Q: The target is an ABM domain-containing protein from Shewanella: MGQLWINAGLVTEAGLDTDEVRLALHTLAASTVKEAGCIKFEVLQHQDNPSRFTLWEHWVSSDALSAHFEAEHTLAYLARNLTKVTYIENLTMVTNEEK
The starting binder is an antibody Fv: VH: QVQLQQSGAEVKKPGESLKISCKGSGYNFTWYSIGWVRQMPGKGLEWMGIIQTLDSKTRYSPSFQGQVTISADKSISTAYMQWSSLKASDTAMYYCARGLPPYGSDDDGGWSTRHDIWGQGTMVTVSS VL: DIQMTQSPSTLSASVGDRVTITCRASQSISNKLAWYQQKPGKAPKLLIYQASKLQSGVPSRFSGSESGTEFTLTISSLQPDDFATYYCQQGYSSSITFGQGTKLEIK

Predicted starting complex, target first:
């Protein structure tokens, strides 16, 4: 099983406090980086539209990502209905063969 | 409250078309997949297919490939199953069920497709 | 497709009994197995996921285990509410499959 690079876009649900969402996402990231299969899990807020967030993720395998979606901290976050996912991109690292 | 609300029971004749629905509420629809399961009268559960509601990527059981169409309209949090021409053997209970997103490739074995929330079922009766 | 073979097909037991239902996969599926309970006229209910993890709200008398390609659902002390049909389900491949079911009946 190969490593996974993930880029995901989130948007704050209508009528919610973006500061609450930012705090919740910060908490999610803090728990997620402790998962054995998590190499990277970063949350970035869009400067031109602060209701939008981008997740930047790197996982050791698809099993690791699957375990993340069943983790207690992830399920607790999802149950709060704070964000809608608008895209998920599976990515491959670009290698530079020229130096 | 998280729930899946299915459309009502249907009585149809062979050759007729049908589209049944499954509306999710109380959760963010695009975070999850929707699977469809058939149960013929007195029989076990048969998986029919699954759709990733975010991008409409769909996978079918080989037994049902080409027999039904699974679709979703994420703008109204609704998944559908459609027959173009019903047969008497389509008489069954049809469930929709929520699953976690299947990330990674189809070949990775990383699927953790469990169905934690089920619709109430739609009974479809096809008879002359 | 990955075939899931449940045994027994029917199991008779009394309240208070310890019961065990097994499910065998035709190949390795890692821990990607779930157990469901279904009562007549009702939708299935998730009990166990990842072979051994208890779904929220499910009584602790239910447990799951695995050994190679054999998976076991155990009810430690059978209650009246537990008489139902049980299904295993593999979630390893993109072509999901269920076992044939085990009907647990009152003796």
């Amino acid at each position: 099983m190969g490593q996974l690079w993930i880029n995901a876009g989130l948007v704050t649900e209508a009528g919610l406090d973006t500061d609450e969402v930012r705090l919740a996402l910060h908490t999610l990231a803090a728990s997620t980086v402790k998962e054995a299969g998590c190499i990277k899990f970063e949350v970035l807020q869009h400067q031109d539209n602060p209701s939008r967030f981008t997740l930047w993720e790197h996982w050791v395998s698809s099993d690791a990502l699957s375990a993340h979606f069943e983790a207690e901290h992830t399920l607790a976050y999802l149950a709060r209905n704070l964000t809608k996912v608008t895209y998920i991109e599976n990515l491959t690292m670009v290698t530079n063969e020229e130096k | 409250q998280v729930q899946l609300q299915q459309s009502g029971a249907e009585v149809k004749k062979p050759g007729e078309s049908l589209k049944i629905s499954c509306k999710g509420s109380g959760y963010n629809f695009t975070w999850y997949s929707i699977g469809w399961v058939r149960q013929m009268p007195g029989k076990g559960l048969e998986w029919m297919g699954i759709i990733q509601t975010l991008d409409s990527k769909t996978r079918y059981s080989p037994s049902f490939q080409g027999q039904v169409t699974i679709s979703a309209d994420k703008s109204i949090s609704t998944a559908y199953m459609q027959w173009s021409s019903l047969k008497a053997s389509d008489t069954a209970m049809y469930y929709c069920a929520r699953g976690l997103p299947p990330y990674g490739s189809d070949d990775d074995g990383g699927w953790s497709t469990r169905h934690d929330i089920w619709g109430q079922g739609t009974m479809v009766t096809v008879s002359s | 497709d990955i075939q899931m073979t449940q045994s027994p097909s029917t199991l008779s037991a009394s309240v208070g009994d310890r019961v065990t239902i097994t499910c065998r996969a035709s190949q390795s599926i890692s821990n990607k197995l779930a157990w469901y309970q279904q009562k007549p006229g009702k939708a299935p209910k998730l009990l166990i996921y990842q072979a051994s993890k208890l779904q929220s709200g499910v009584p602790s008398r239910f447990s799951g285990s695995e050994s190679g390609t054999e998976f076991t659902l155990t009810i430690s002390s059978l209650q009246p509410d537990d008489f139902a049909t049980y299904y295993c389900q593999q979630g390893y491949s993109s072509s999901i499959t269920f076992g044939q079911g085990t009907k647990l009946e009152i003796k």
Where do they meet?

A: The site spans helices carrying the target's L65, F69, E70 and L78, strands carrying L10 and T83 to I88, and loop residues E13 and N81. Heavy-chain loops make most contacts, while the light chain reaches E70. Antibody residues are marked H: or L: and numbered sequentially along each chain; target residues have no prefix. All structures and effects on binding here come from computation, not experiment.

Q: Each variant is compared with the parent sequence, the best so far. How does H:Y103W + H:G110N fare? In CDR-H3, the tyrosine rests on L65, F69 and I88, and the glycine grazes S62 and S66.

A: It gives a predicted gain and becomes the parent sequence. H:W103 keeps F69 and I88, while H:N110 has no steady contact. The larger ring plausibly covers this hydrophobic patch better, though the swaps aren't tested separately.

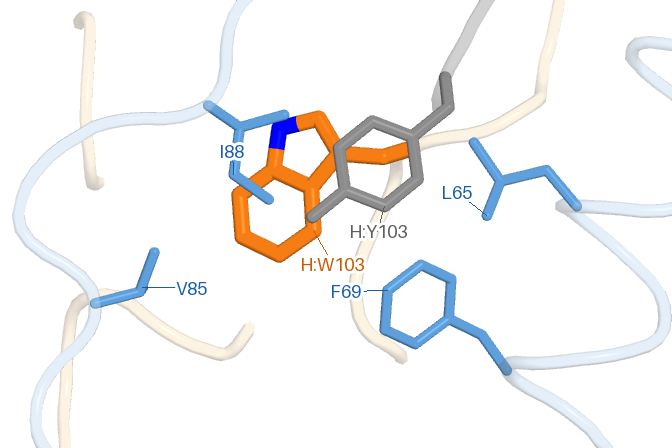
H:Y103W beside target L65, F69, V85 and I88, with the old side chain gray, the new one orange and target residues blue. Here and below, any dashes link polar atoms that lie close in one sampled model; the discussion ignores those that don't recur across predictions.

Q: What about H:W103R + H:R114A? The tryptophan lies against F69 and I88, and H:R114, also in CDR-H3, forms a salt bridge with E70.

A: The predicted loss is large, and the complex can't be modelled with confidence. Putting charge on a greasy patch and removing E70's partner could both hurt.

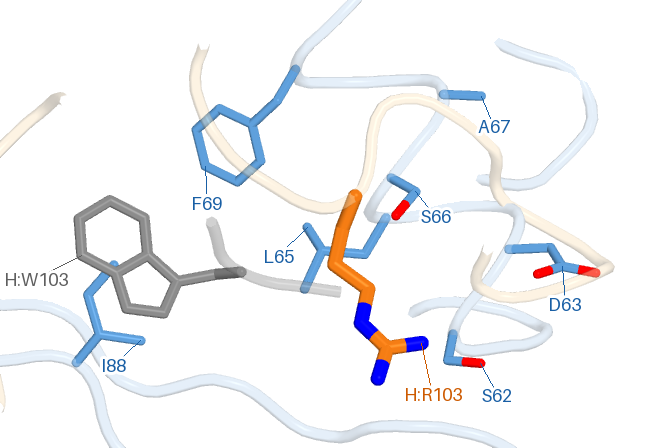
H:W103R overlaid on the parent's pose, near target L65, F69 and I88.

Q: And H:W103H + H:R114K, at those same contacts?

A: Another large predicted loss. H:H103 lies against L65 and S66 instead, and H:K114 only brushes L75. The smaller ring and the missing salt bridge suggest that aromaticity and positive charge alone aren't enough.

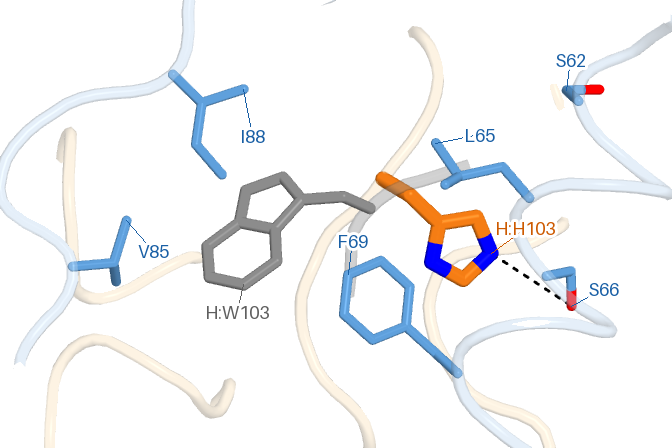
H:W103H with target L65, S66, F69 and I88.

Q: Take H:N28T + L:G91Y. The CDR-H1 asparagine touches E13 and hydrogen-bonds to N81 and the T83 backbone; the CDR-L3 glycine has no steady contact.

A: This is a predicted gain, and both swaps carry forward. H:T28 hydrogen-bonds to E13, keeps the backbone bond to N81 and rests against K84. L:Y91 just reaches E70, and H:S105 gains a backbone bond to S62. A short hydroxyl side chain may suit this polar edge, but either swap could be responsible.

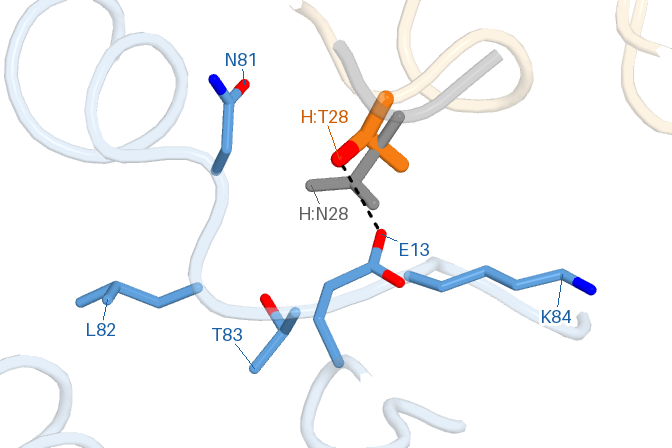
H:N28T among target E13, N81, T83 and K84.

Q: What happens with H:P102A + L:Q55A, in CDR-H3 and CDR-L2? Neither original residue holds a steady contact.

A: Predicted binding is essentially unchanged, so the parent sequence stays. Neither alanine engages the target. New packing elsewhere on L78 and E70 may offset the loss of H:S105's backbone bonds to S62 and S66.

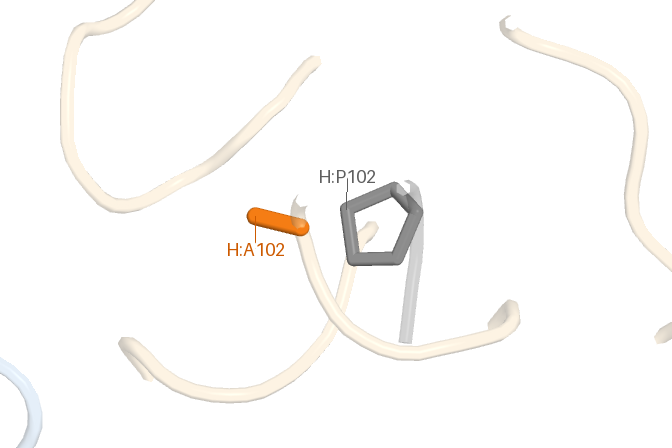
H:P102A, with no target residue close enough to draw.

Q: Consider H:G26R + H:T30D + H:G104L + L:K32H. In CDR-H1, H:G26 bonds to N81 through its backbone and H:T30 to the V85 backbone. H:G104 grazes S62, L65 and S66, and L:K32 forms a salt bridge with E70.

A: Together they bring a large predicted loss. H:R26 keeps its bond and H:L104 packs against L65, but H:D30 and L:H32 scarcely reach their partners. The lost hydrogen bond and salt bridge are likely costs.

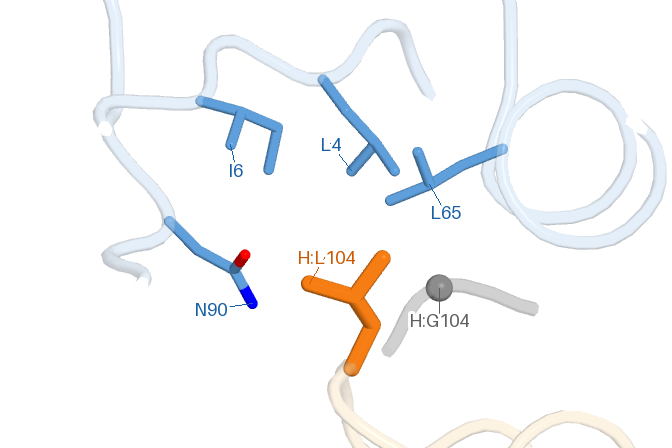
H:G104L near target L4, I6, L65 and N90, with the parent overlaid on the new pose.

Q: How about H:Y32F + H:L100H? The CDR-H1 tyrosine skims L78 and A79, and the CDR-H3 leucine leans on E70.

A: The result is a predicted loss. H:F32 packs against L78, but H:H100 leaves E70 and only grazes F69, while H:T28 and H:S105 lose backbone bonds. Histidine may fit the leucine's space poorly.

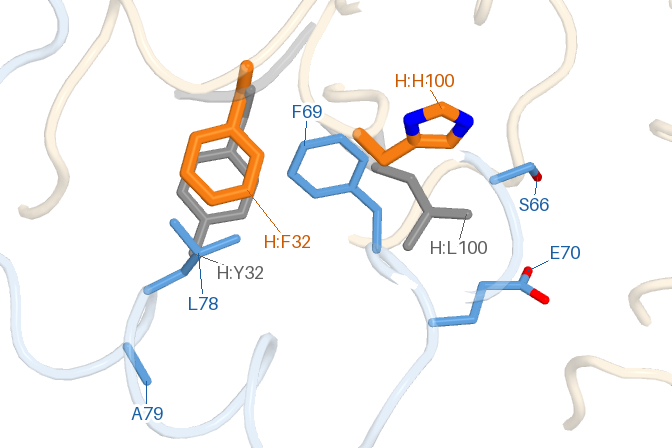
H:L100H and H:Y32F with target F69, E70, L78 and A79.

Q: And H:L100R + H:G104F, replacing that leucine on E70 and the glycine near S62, L65 and S66?

A: A large predicted loss follows, despite new contacts. H:R100 touches E70 and bonds to the F69 backbone; H:F104 reaches I88 and N90. However, L:K32's salt bridge and H:S105's bonds disappear, so the added bulk may displace existing interactions.

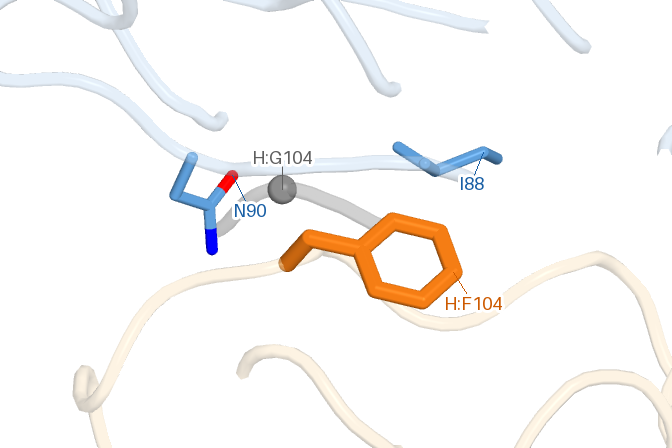
H:G104F beside target I88 and N90, with the parent overlaid on the new pose.

Q: What of H:L100R + H:S105H? The leucine contacts E70, and the serine's backbone bonds to S62 and S66.

A: This too is a large predicted loss. H:R100 bonds to S66 and H:H105 moves to L4, suggesting a rearranged loop. In neither variant does this arginine form a salt bridge with E70.

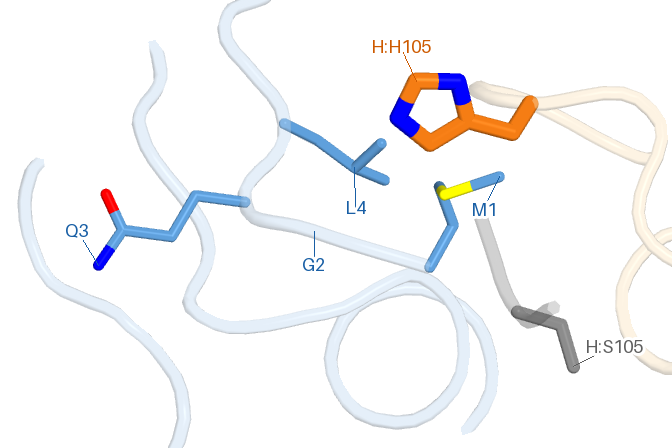
H:S105H near target M1 to L4, with the parent overlaid on the new pose.

Q: How does H:Y27R + H:P101M do? The CDR-H1 tyrosine brushes N81, and the CDR-H3 proline sits against F69.

A: It shows a large predicted loss, and the pose shifts. H:R27 skims E13 and K84, H:M101 has no steady contact, and H:G26 and H:T28 lose their hydrogen bonds. Both original rings may help hold their loops in shape.

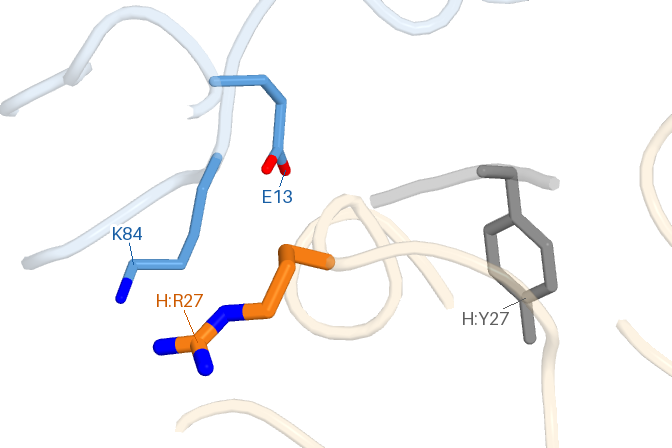
H:Y27R near target E13 and K84, with the parent overlaid on the new pose.

Q: Take H:T28N + H:W31Y + H:W103Y + L:Q55A. H:T28 meets E13, N81 and K84. H:W31 covers L10, F69, L78 and V85 and bonds to the T83 backbone. H:W103 rests on F69 and I88; L:Q55 has no steady contact.

A: That combination is a predicted loss. H:N28 bonds to the T83 backbone instead. H:Y31 keeps L78, V85 and a bond to T83 but gives up L10 and F69, while H:Y103 trades I88 for L65. Tyrosines may span these hydrophobic surfaces less well.

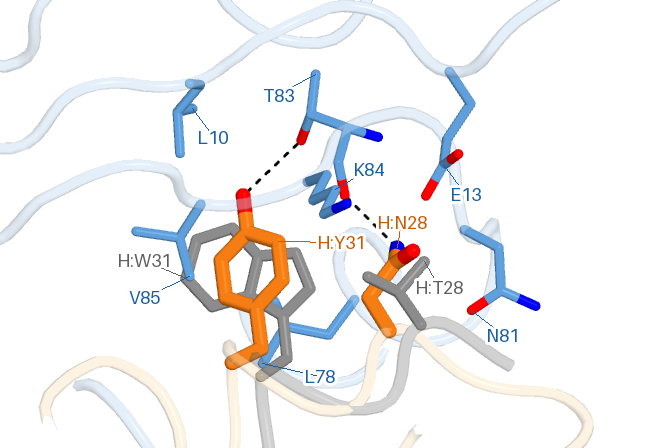
H:W31Y and H:T28N with target L10, E13, L78, T83 and V85.

Q: What about H:L100H + H:S105K, altering the leucine on E70 and the serine bonded to S62 and S66?

A: Again, a predicted loss. H:H100 bonds to the F69 backbone and H:K105 touches L4. L:K32 and L:Q50 both lose their polar links to E70, which probably outweighs these additions.

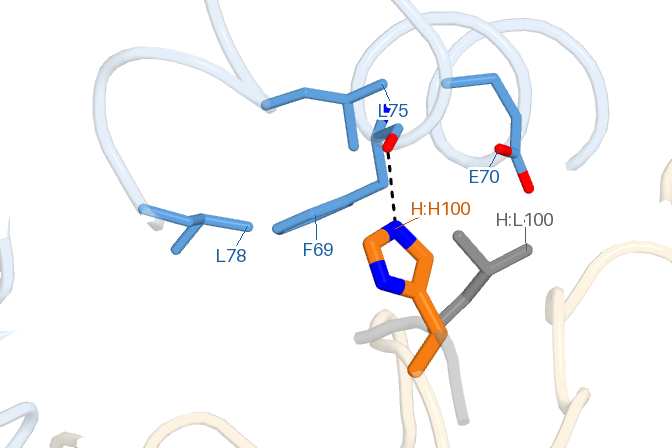
H:L100H with target F69, E70, L75 and L78.

Q: And H:T28N + H:W31Y + H:L100P + H:W103Y? These replace the threonine at E13 and N81, both tryptophans touching F69, and the leucine on E70.

A: Here the predicted loss is large. H:N28 and H:Y31 again bond to T83, H:Y103 touches I6, L65 and F69, and H:P100 hardly reaches F69. The similar variant with L:Q55A instead of H:L100P loses less, hinting that proline strains the loop.

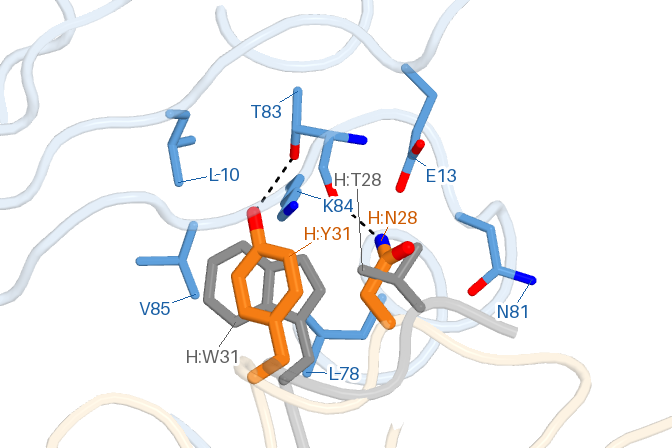
H:W31Y and H:T28N beside target L10, L78, N81, T83 and V85.

Q: Consider H:F29Y + H:Q52N + H:P102A + L:Q55A, spread over the heavy-chain CDRs and CDR-L2. None of the original residues touches the target steadily.

A: A predicted gain makes this the parent sequence. The replacements make no steady contact either, but H:T30 now packs against V85, H:W31 adds a bond to T83, and H:L54 reaches I88, although H:S105's bonds go. The alanine pair was neutral alone, so H:F29Y or H:Q52N may help by positioning neighbours.

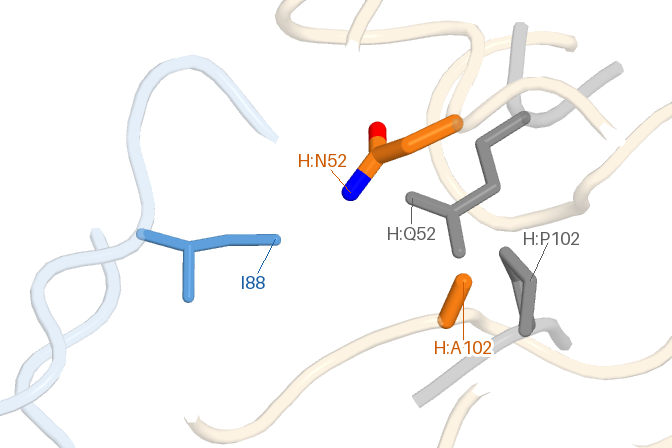
H:Q52N and H:P102A with target I88.

Q: How does H:T30I + H:L100I fare? The threonine packs against V85 and bonds to its backbone; the leucine contacts E70.

A: It yields a large predicted loss, with no reliable pose. Isoleucine lacks threonine's hydroxyl and branches closer to the backbone than leucine, so either swap could disturb the fit.

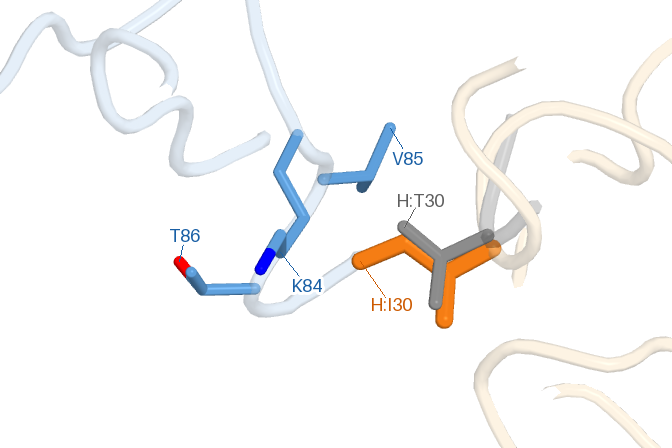
H:T30I overlaid on the parent's pose, beside target K84, V85 and T86.

Q: What about H:Y27F + H:P101D, changing the tyrosine that brushes N81 and the proline against F69?

A: The pair comes out as a predicted loss. H:F27 still brushes N81, but H:D101 only grazes F69, H:W31 loses a bond to T83, and H:L100 leaves E70. A carboxylate is probably a poor neighbour for the phenyl ring.

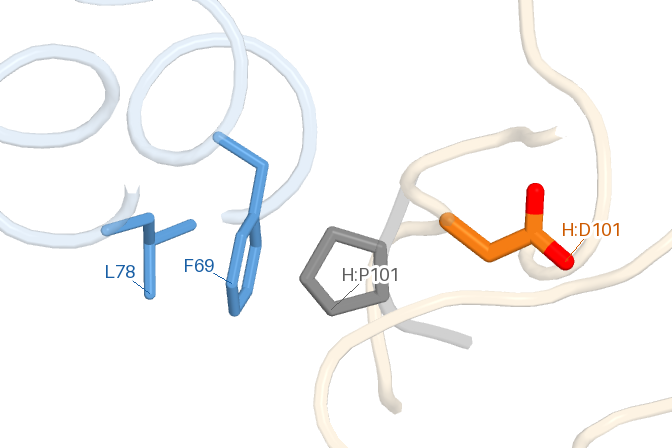
H:P101D with target F69 and L78.

Q: And H:N52D + H:R114G? The asparagine has no steady contact, and the arginine forms a salt bridge with E70.

A: There is a large predicted loss, and the binder's placement becomes uncertain. Removing the salt bridge is a likely cause, though the new negative charge may contribute.

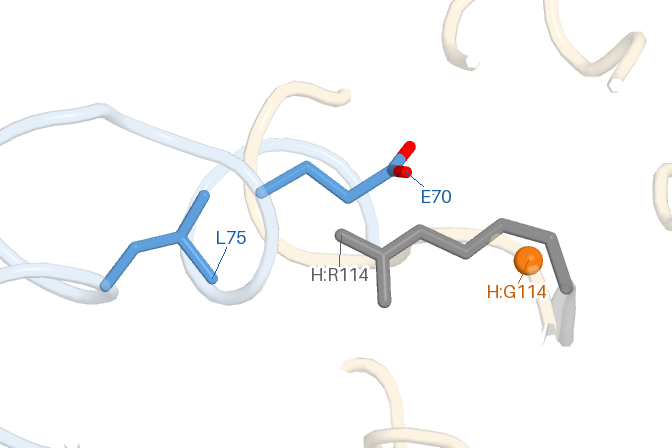
H:R114G overlaid on the parent's pose, near target E70 and L75.

Q: What happens with H:Y32R + H:N52Y + H:L54R + H:G104A? H:Y32 skims L78 and A79, H:N52 has no steady contact, H:L54 in CDR-H2 lies along V85 to I88, and H:G104's backbone bonds to N90.

A: The predicted loss is large, and no dependable pose emerges. Arginines beside these largely hydrophobic surfaces may be costly, but no single swap can be blamed.

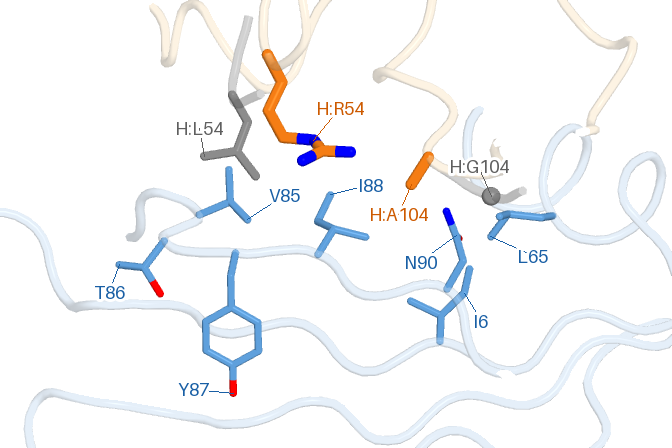
H:L54R and H:G104A with target V85 to I88 and N90.

Q: Which design comes out best?

A: The one carrying H:N28T + H:F29Y + H:Q52N + H:P102A + H:Y103W + H:G110N + L:Q55A + L:G91Y, a large predicted gain over the start with a confidently modelled interface: VH: QVQLQQSGAEVKKPGESLKISCKGSGYTYTWYSIGWVRQMPGKGLEWMGIINTLDSKTRYSPSFQGQVTISADKSISTAYMQWSSLKASDTAMYYCARGLPAWGSDDDGNWSTRHDIWGQGTMVTVSS VL: DIQMTQSPSTLSASVGDRVTITCRASQSISNKLAWYQQKPGKAPKLLIYQASKLASGVPSRFSGSESGTEFTLTISSLQPDDFATYYCQQYYSSSITFGQGTKLEIK

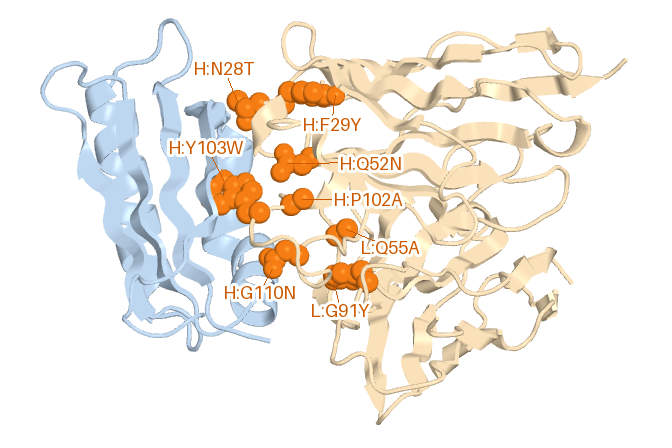
The whole final complex, with the target pale blue, the binder pale orange and side chains differing from the start as orange spheres.

Q: What does this target want from a binder?

A: The predictions favor large aromatics on its hydrophobic face: H:W31 over L10, Y77, L78 and V85, and H:W103 over I6, A8, F69, V85 and I88. Nonpolar H:L54 along the strand and H:P101 against F69 flank them.

At the polar edge, they favor small residues, with H:G26 and H:T28 bonding to N81 and H:T30 to the V85 backbone. E70 draws salt bridges from H:R114 and L:K32, hydrogen bonds from L:Q50 and L:Y91, and packing from H:L100. Positions without direct contacts can matter too, perhaps by shaping the loops.

They disfavor shrinking the tryptophans, putting charge against hydrophobic patches, enlarging H:G104 or H:S105, and replacing H:L100, H:P101 or H:R114. Since the swaps always come in groups, each preference remains an inference.